The starting design is an 82-residue minibinder of three helices, modelled against the exposed β-sheet and adjoining loops of a bacterial cold-shock domain (CSD)-containing protein.

Target sequence: MQRQKGVVSYFNERKGFGFLRDQEGRDVFVHFAEIQREGFQTLAPGEDVLFDYAEEGQGLRAVNVEVPQARPSLRRP

Starting binder sequence: NEREEIKKEIEEILEEMSKFRKELLRQARKIRKEIKKLKKKKPLDKKEVQRIFREKINRFVDENPGFTELFRRANELVAKLQ

All structures and effects on binding described here are computational predictions, not measurements.

Binder helices 1 and 2 lay L24, L25, A28, F53, I57 and V61 over an aromatic patch formed by target Y10, F17, F19 and F29, while helix 3 reaches target H31 and F32. At the rim, binder R32 and D62 form salt bridges with target D27 and K15, respectively. Every edit is to the binder, and each variant is compared with the parent, the best design up to that point.

F71L replaces a helix 3 phenylalanine that rests against target K15, F17, F29 and H31. The edit is predicted to be beneficial and is carried forward. Leucine keeps only the contacts with target K15 and F17, while binder E11 gains a salt bridge to target R61, although binder E11 and E15 also approach target glutamates. The smaller side chain may let the helices settle differently on the sheet.

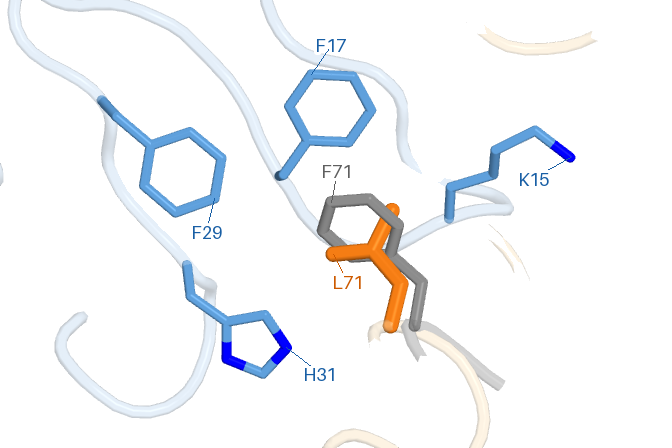
F71L beside target K15, F17, F29 and H31, with the old side chain in gray, the new one in orange and target residues in blue. Here and below, any dashes link polar atoms that lie close in one sampled model; the description keeps to bonds found in a majority of the models.

L14E/E15K/A28H/I57V alters helices 1 and 2. In the parent, L14 touches target H31 and R61, E15 target E56, A28 target F19 and D27, and I57 target Y10 and F19. The combination is predicted to be strongly deleterious. The variant cannot be placed reliably on the target; added charge and altered bulk at packing sites are plausible causes, but no single edit can be blamed.

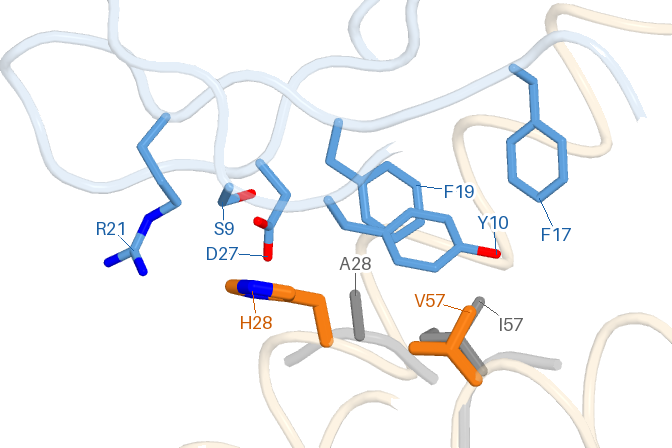
A28H and I57V, superimposed on the parent's pose, near target Y10, F17, F19 and D27.

L14V shortens the helix 1 leucine that meets target H31 and R61. This is predicted to be deleterious. Valine makes no consistent target contact, and the salt bridge from binder E11 to target R61 disappears, suggesting that leucine's reach helps hold this end of the helix against the target.

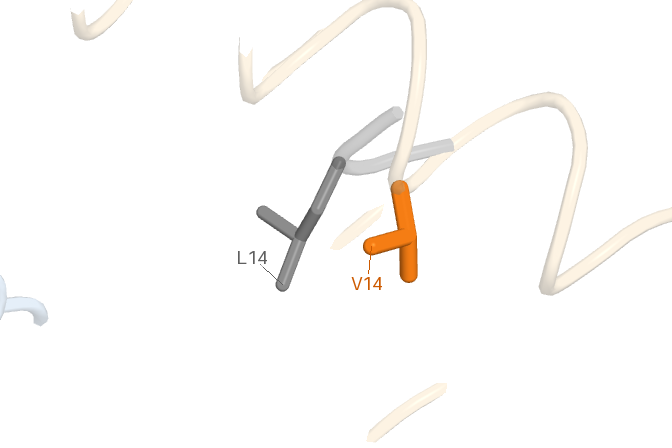
L14V, with the parent superimposed on the new pose and no target residue close enough to draw.

R21I removes a helix 1 arginine that lies against target F29 and R61, pairs with target E56 and hydrogen-bonds to the backbone of target Q58. The change is predicted to be strongly beneficial, and the variant becomes the parent. Isoleucine touches only target F29. Relieving repulsion from target R61 while presenting a compact hydrocarbon to the ring probably outweighs the lost polar interactions.

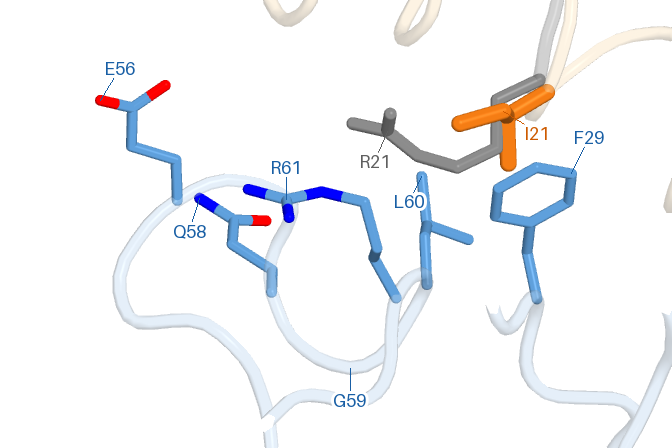
R21I among target F29, E56, Q58 and R61.

In N75F, phenylalanine replaces a helix 3 asparagine that hydrogen-bonds to target H31 and touches target F32. A strongly deleterious effect is predicted. The ring still meets target F32 but cannot supply the hydrogen bond, and new contacts from helix 1 do not compensate. The site seems better suited to an amide than to an aromatic group.

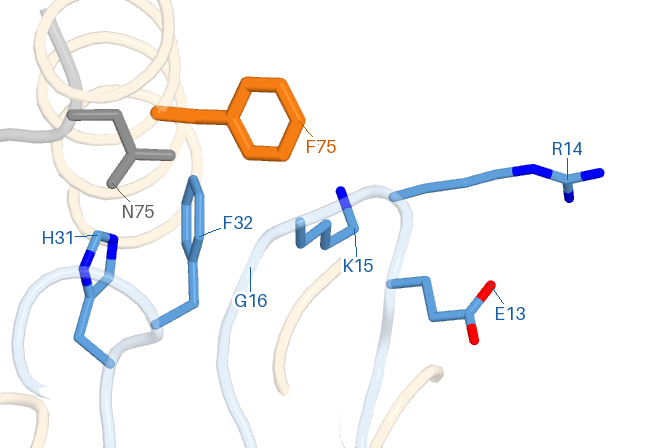
N75F near target R14, K15, H31 and F32.

L24F enlarges the helix 1 leucine nestled among target F17, F19 and F29. It is predicted to be strongly deleterious. Phenylalanine reaches only target F19, while binder A28 loses that same ring and binder D62 loses its salt bridge to target K15. The rigid side chain probably fits poorly and unseats other parts of the interface.

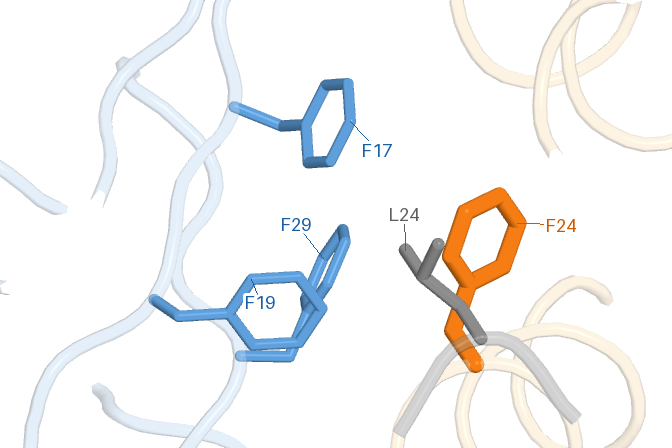
L24F against target F17, F19 and F29.

K22P/L25M/R32K/V61K changes K22, which has no consistent target contact, and three interface residues. Binder L25 touches target F19, D27 and L60, binder R32 engages target S9, R21 and D27, and binder V61 rests on target K15 and F17. Together the edits are predicted to be strongly deleterious, and no dependable binding mode emerges. Proline may disrupt helix 1 and lysine at 61 may repel target K15, though neither effect is isolated.

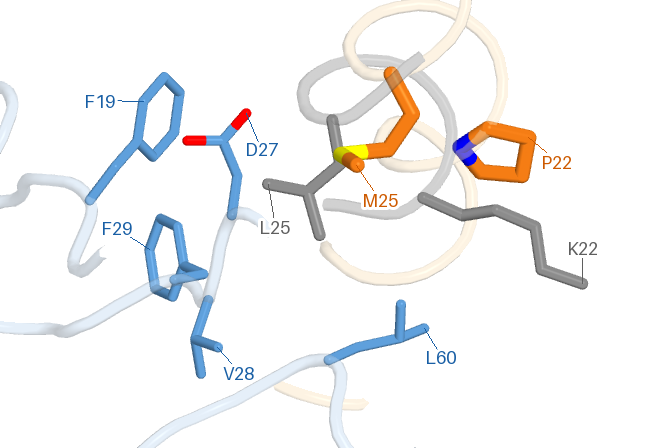
L25M and K22P, superimposed on the parent's pose, near target F19, D27, F29 and L60.

I21D substitutes aspartate for the isoleucine on target F29. The prediction is strongly deleterious, with no well-defined complex. A carboxylate is costly to strip of water and is probably a poor partner for the phenyl ring, even with target R61 nearby.

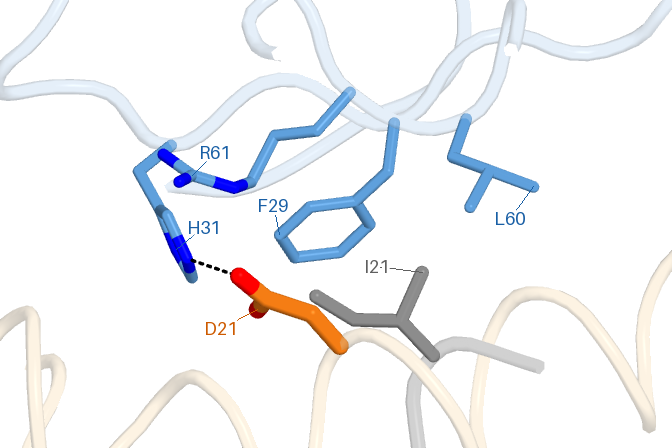
I21D near target F29, H31, L60 and R61.

L24K puts lysine where leucine contacts target F17, F19 and F29. This edit is also predicted to be strongly deleterious. The binder's placement becomes uncertain, presumably because a charge would be buried in the aromatic patch. Taken with L24F, this suggests that the site selects for both shape and hydrophobicity.

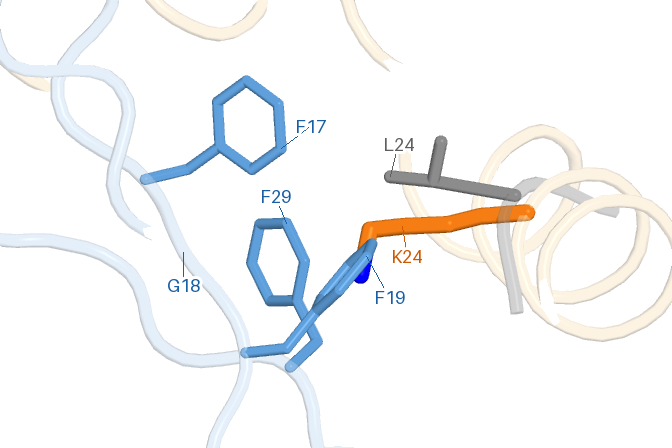
L24K, superimposed on the parent's pose, among target F17, F19 and F29.

Of the residues changed in E15D/D45S/N75H/E76R, only N75 consistently contacts the target, at H31 and F32. The set is predicted to be strongly deleterious. Histidine keeps the contact with target F32 but lacks the hydrogen bond to target H31; binder D15 only grazes target Q58, and the other two stay clear. The resemblance to N75F points to position 75 without excluding the other edits.

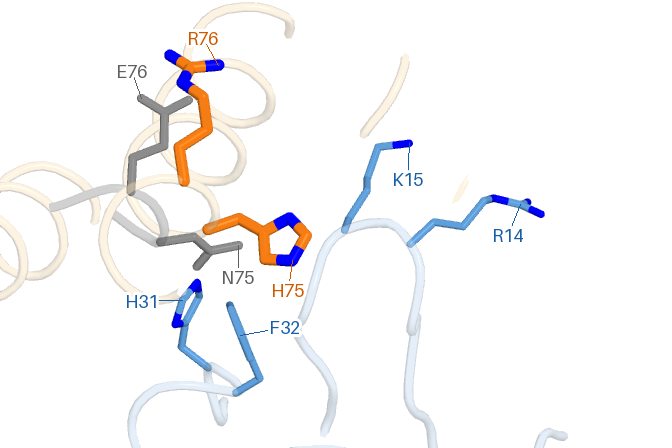
N75H and E76R near target R14, K15, H31 and F32.

V61D introduces an acid in helix 2, where valine touches target K15 and F17. The effect is predicted to be neutral, and the parent is retained. Aspartate forms a salt bridge with target K15 but leaves target F17. Among other shifts, binder D62 loses its own bridge to that lysine, so gains and losses appear to cancel.

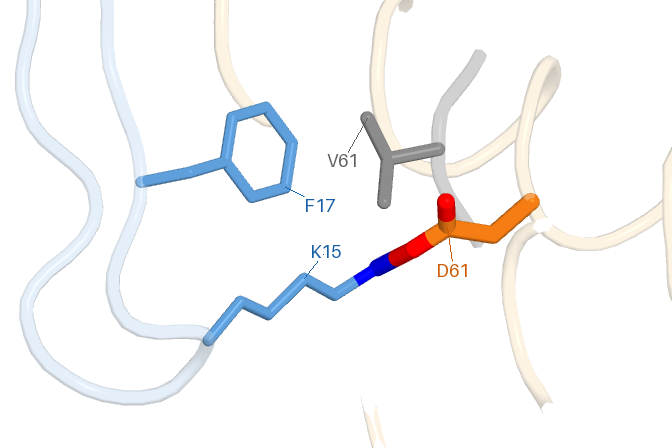
V61D beside target K15 and F17.

T68W exchanges a helix 3 threonine lying against target K15 for tryptophan. The exchange is predicted to be deleterious. Tryptophan has the same partner and gains no other, so the contacts do not explain the result, though its bulk may be awkward beside the loop.

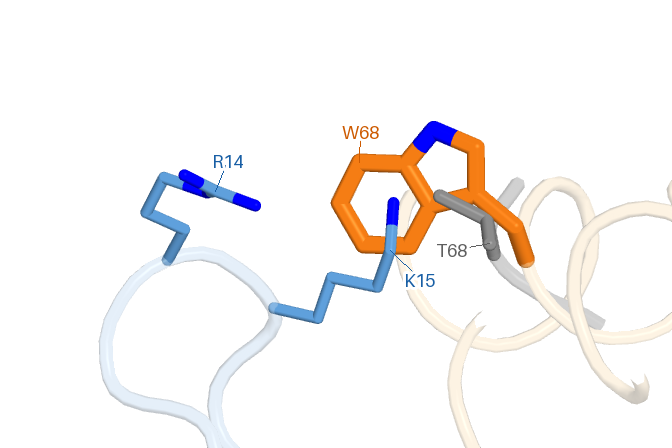
T68W beside target R14 and K15.

I21M offers target F29 a longer, unbranched side chain in place of isoleucine. A deleterious effect is predicted, although methionine keeps that contact and adds one with target R61. Its flexibility may make it more costly to fix in place than the compact isoleucine.

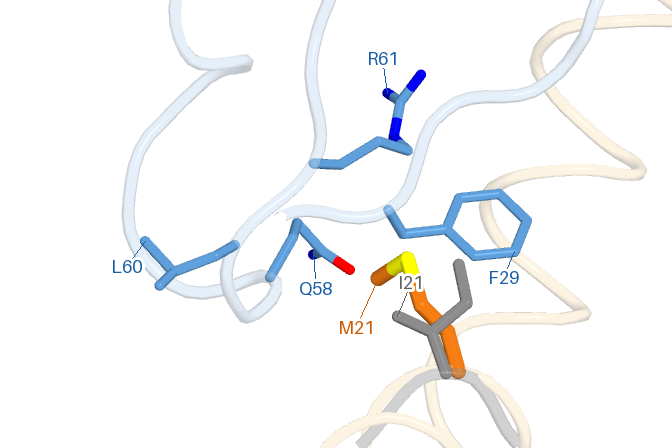
I21M near target F29, Q58, L60 and R61.

I52L/N58D/A74S/N75Q spans helices 2 and 3. In the parent, I52 has no consistent partner, N58 hydrogen-bonds to target Y10 and N12, A74 just brushes target H31, and N75 bonds to that histidine and touches target F32. The variant is predicted to be beneficial, and all four edits are carried forward. Binder S74 now supplies the hydrogen bond to target H31, while binder Q75 bonds to the backbone of target R14 and lies against target K15 and F32. Binder D58 keeps both partners, and L52 remains out of contact. The extended polar network of helix 3 is a plausible explanation, but the gain belongs to the set.

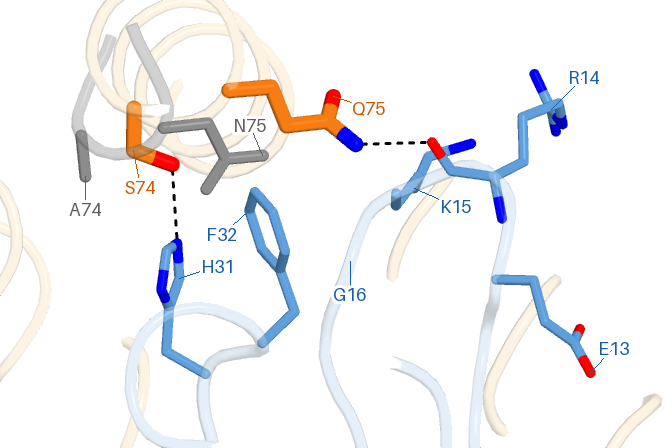
N75Q and A74S near target R14, K15, H31 and F32.

R54E reverses the charge of a helix 2 residue that leans on target Y10 and hydrogen-bonds to the backbone of target F11. The reversal is predicted to be neutral and is not kept. Glutamate retains the tyrosine contact, and new hydrogen bonds from binder Q50 and Q82 may offset the one lost.

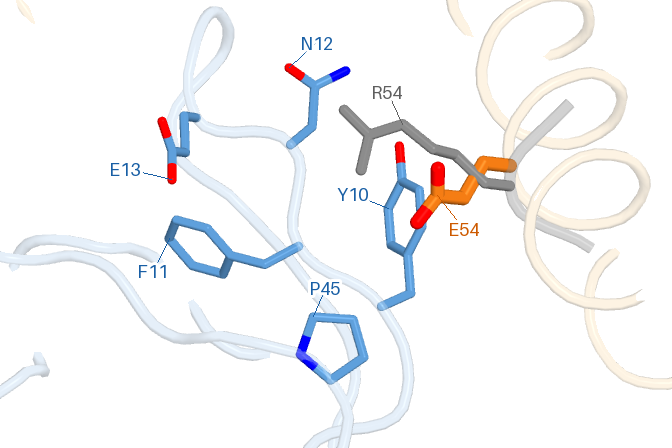
R54E near target Y10, F11, N12 and P45.

S18H enlarges a helix 1 serine with no regular target partner. The predicted effect is neutral, so serine stays. Histidine only skims target L60, probably too lightly to matter.

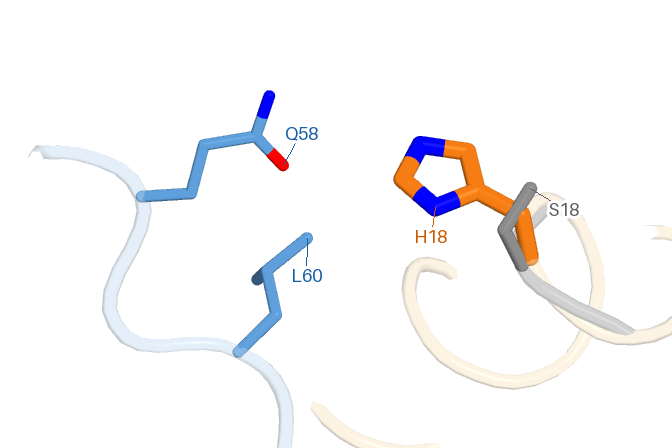
S18H near target Q58 and L60.

E9L replaces a helix 1 glutamate that lies outside the interface. It too is predicted to be neutral and is set aside. Leucine likewise makes no lasting target contact, and added packing between binder S74 and target H31 brings no evident gain.

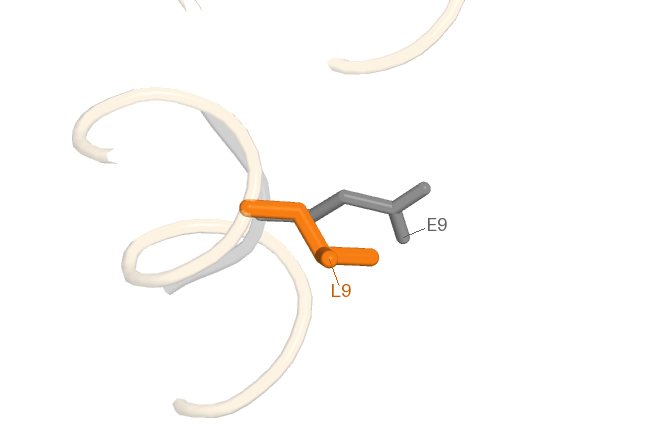
E9L, with no target residue close enough to draw.

K22I changes a helix 1 lysine that, in this parent, touches target L60. The prediction is neutral, leaving the parent unchanged. Isoleucine gives up that contact while binder Q82 gains a hydrogen bond to target Q41, so the lysine's contribution seems small or easily offset.

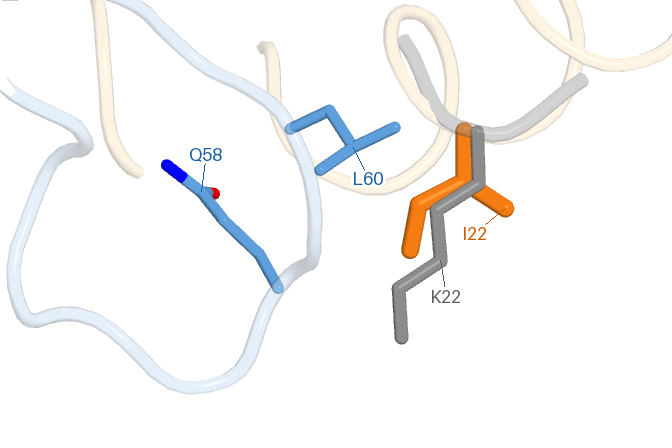
K22I near target Q58 and L60.

T68V swaps a hydroxyl for a methyl group on the residue beside target K15. This is predicted to be neutral and is not adopted. Valine preserves the contact, which, alongside T68W, suggests that size matters more here than polarity.

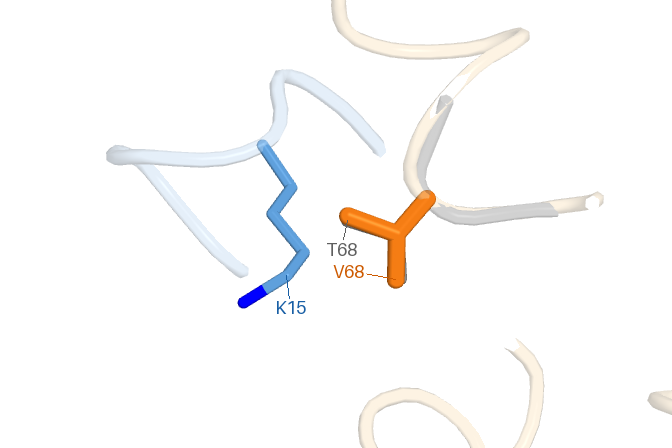
T68V beside target K15.

The best design overall is R21I/I52L/N58D/F71L/A74S/N75Q. It is predicted to be a large improvement on the starting design, and its interface is modelled with confidence.

Final binder sequence: NEREEIKKEIEEILEEMSKFIKELLRQARKIRKEIKKLKKKKPLDKKEVQRLFREKIDRFVDENPGFTELLRRSQELVAKLQ

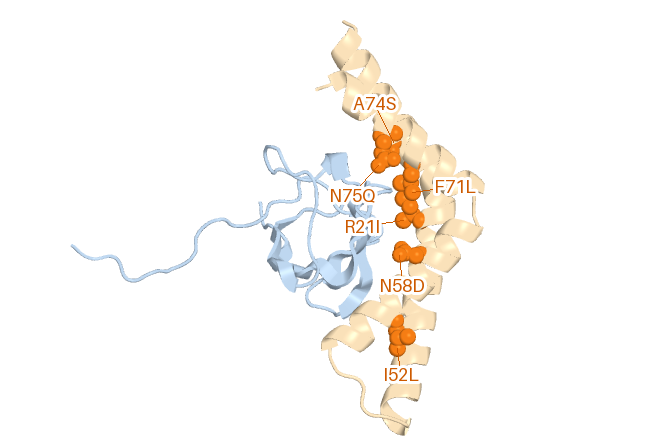
The final complex, with the target in pale blue, the binder in pale orange and side chains that differ from the start as orange spheres.

The predictions favor a binder that covers target Y10, F17, F19 and F29 with closely fitting, mostly aliphatic side chains. The clearest binder preferences are isoleucine at 21 and leucine at 24, supported by leucines at 14 and 71. Binder L25, A28, F53, I57 and F67 complete the modelled core, although none is tested alone. Around it, the favored arrangement is polar: binder S74 and Q75 hydrogen-bond to target H31 and the R14 backbone, binder D58 engages target Y10 and N12, and binder R32 and D62 pair with target D27 and K15.

Binder positions 9, 18, 22, 54 and 61 each accept the single edit tried, without predicted gain, and position 68 suits a small side chain. The predictions disfavor charge at 21 or 24, methionine at 21, valine at 14, and large aromatic rings at 24, 68 or 75, the last of which costs the hydrogen bond to target H31.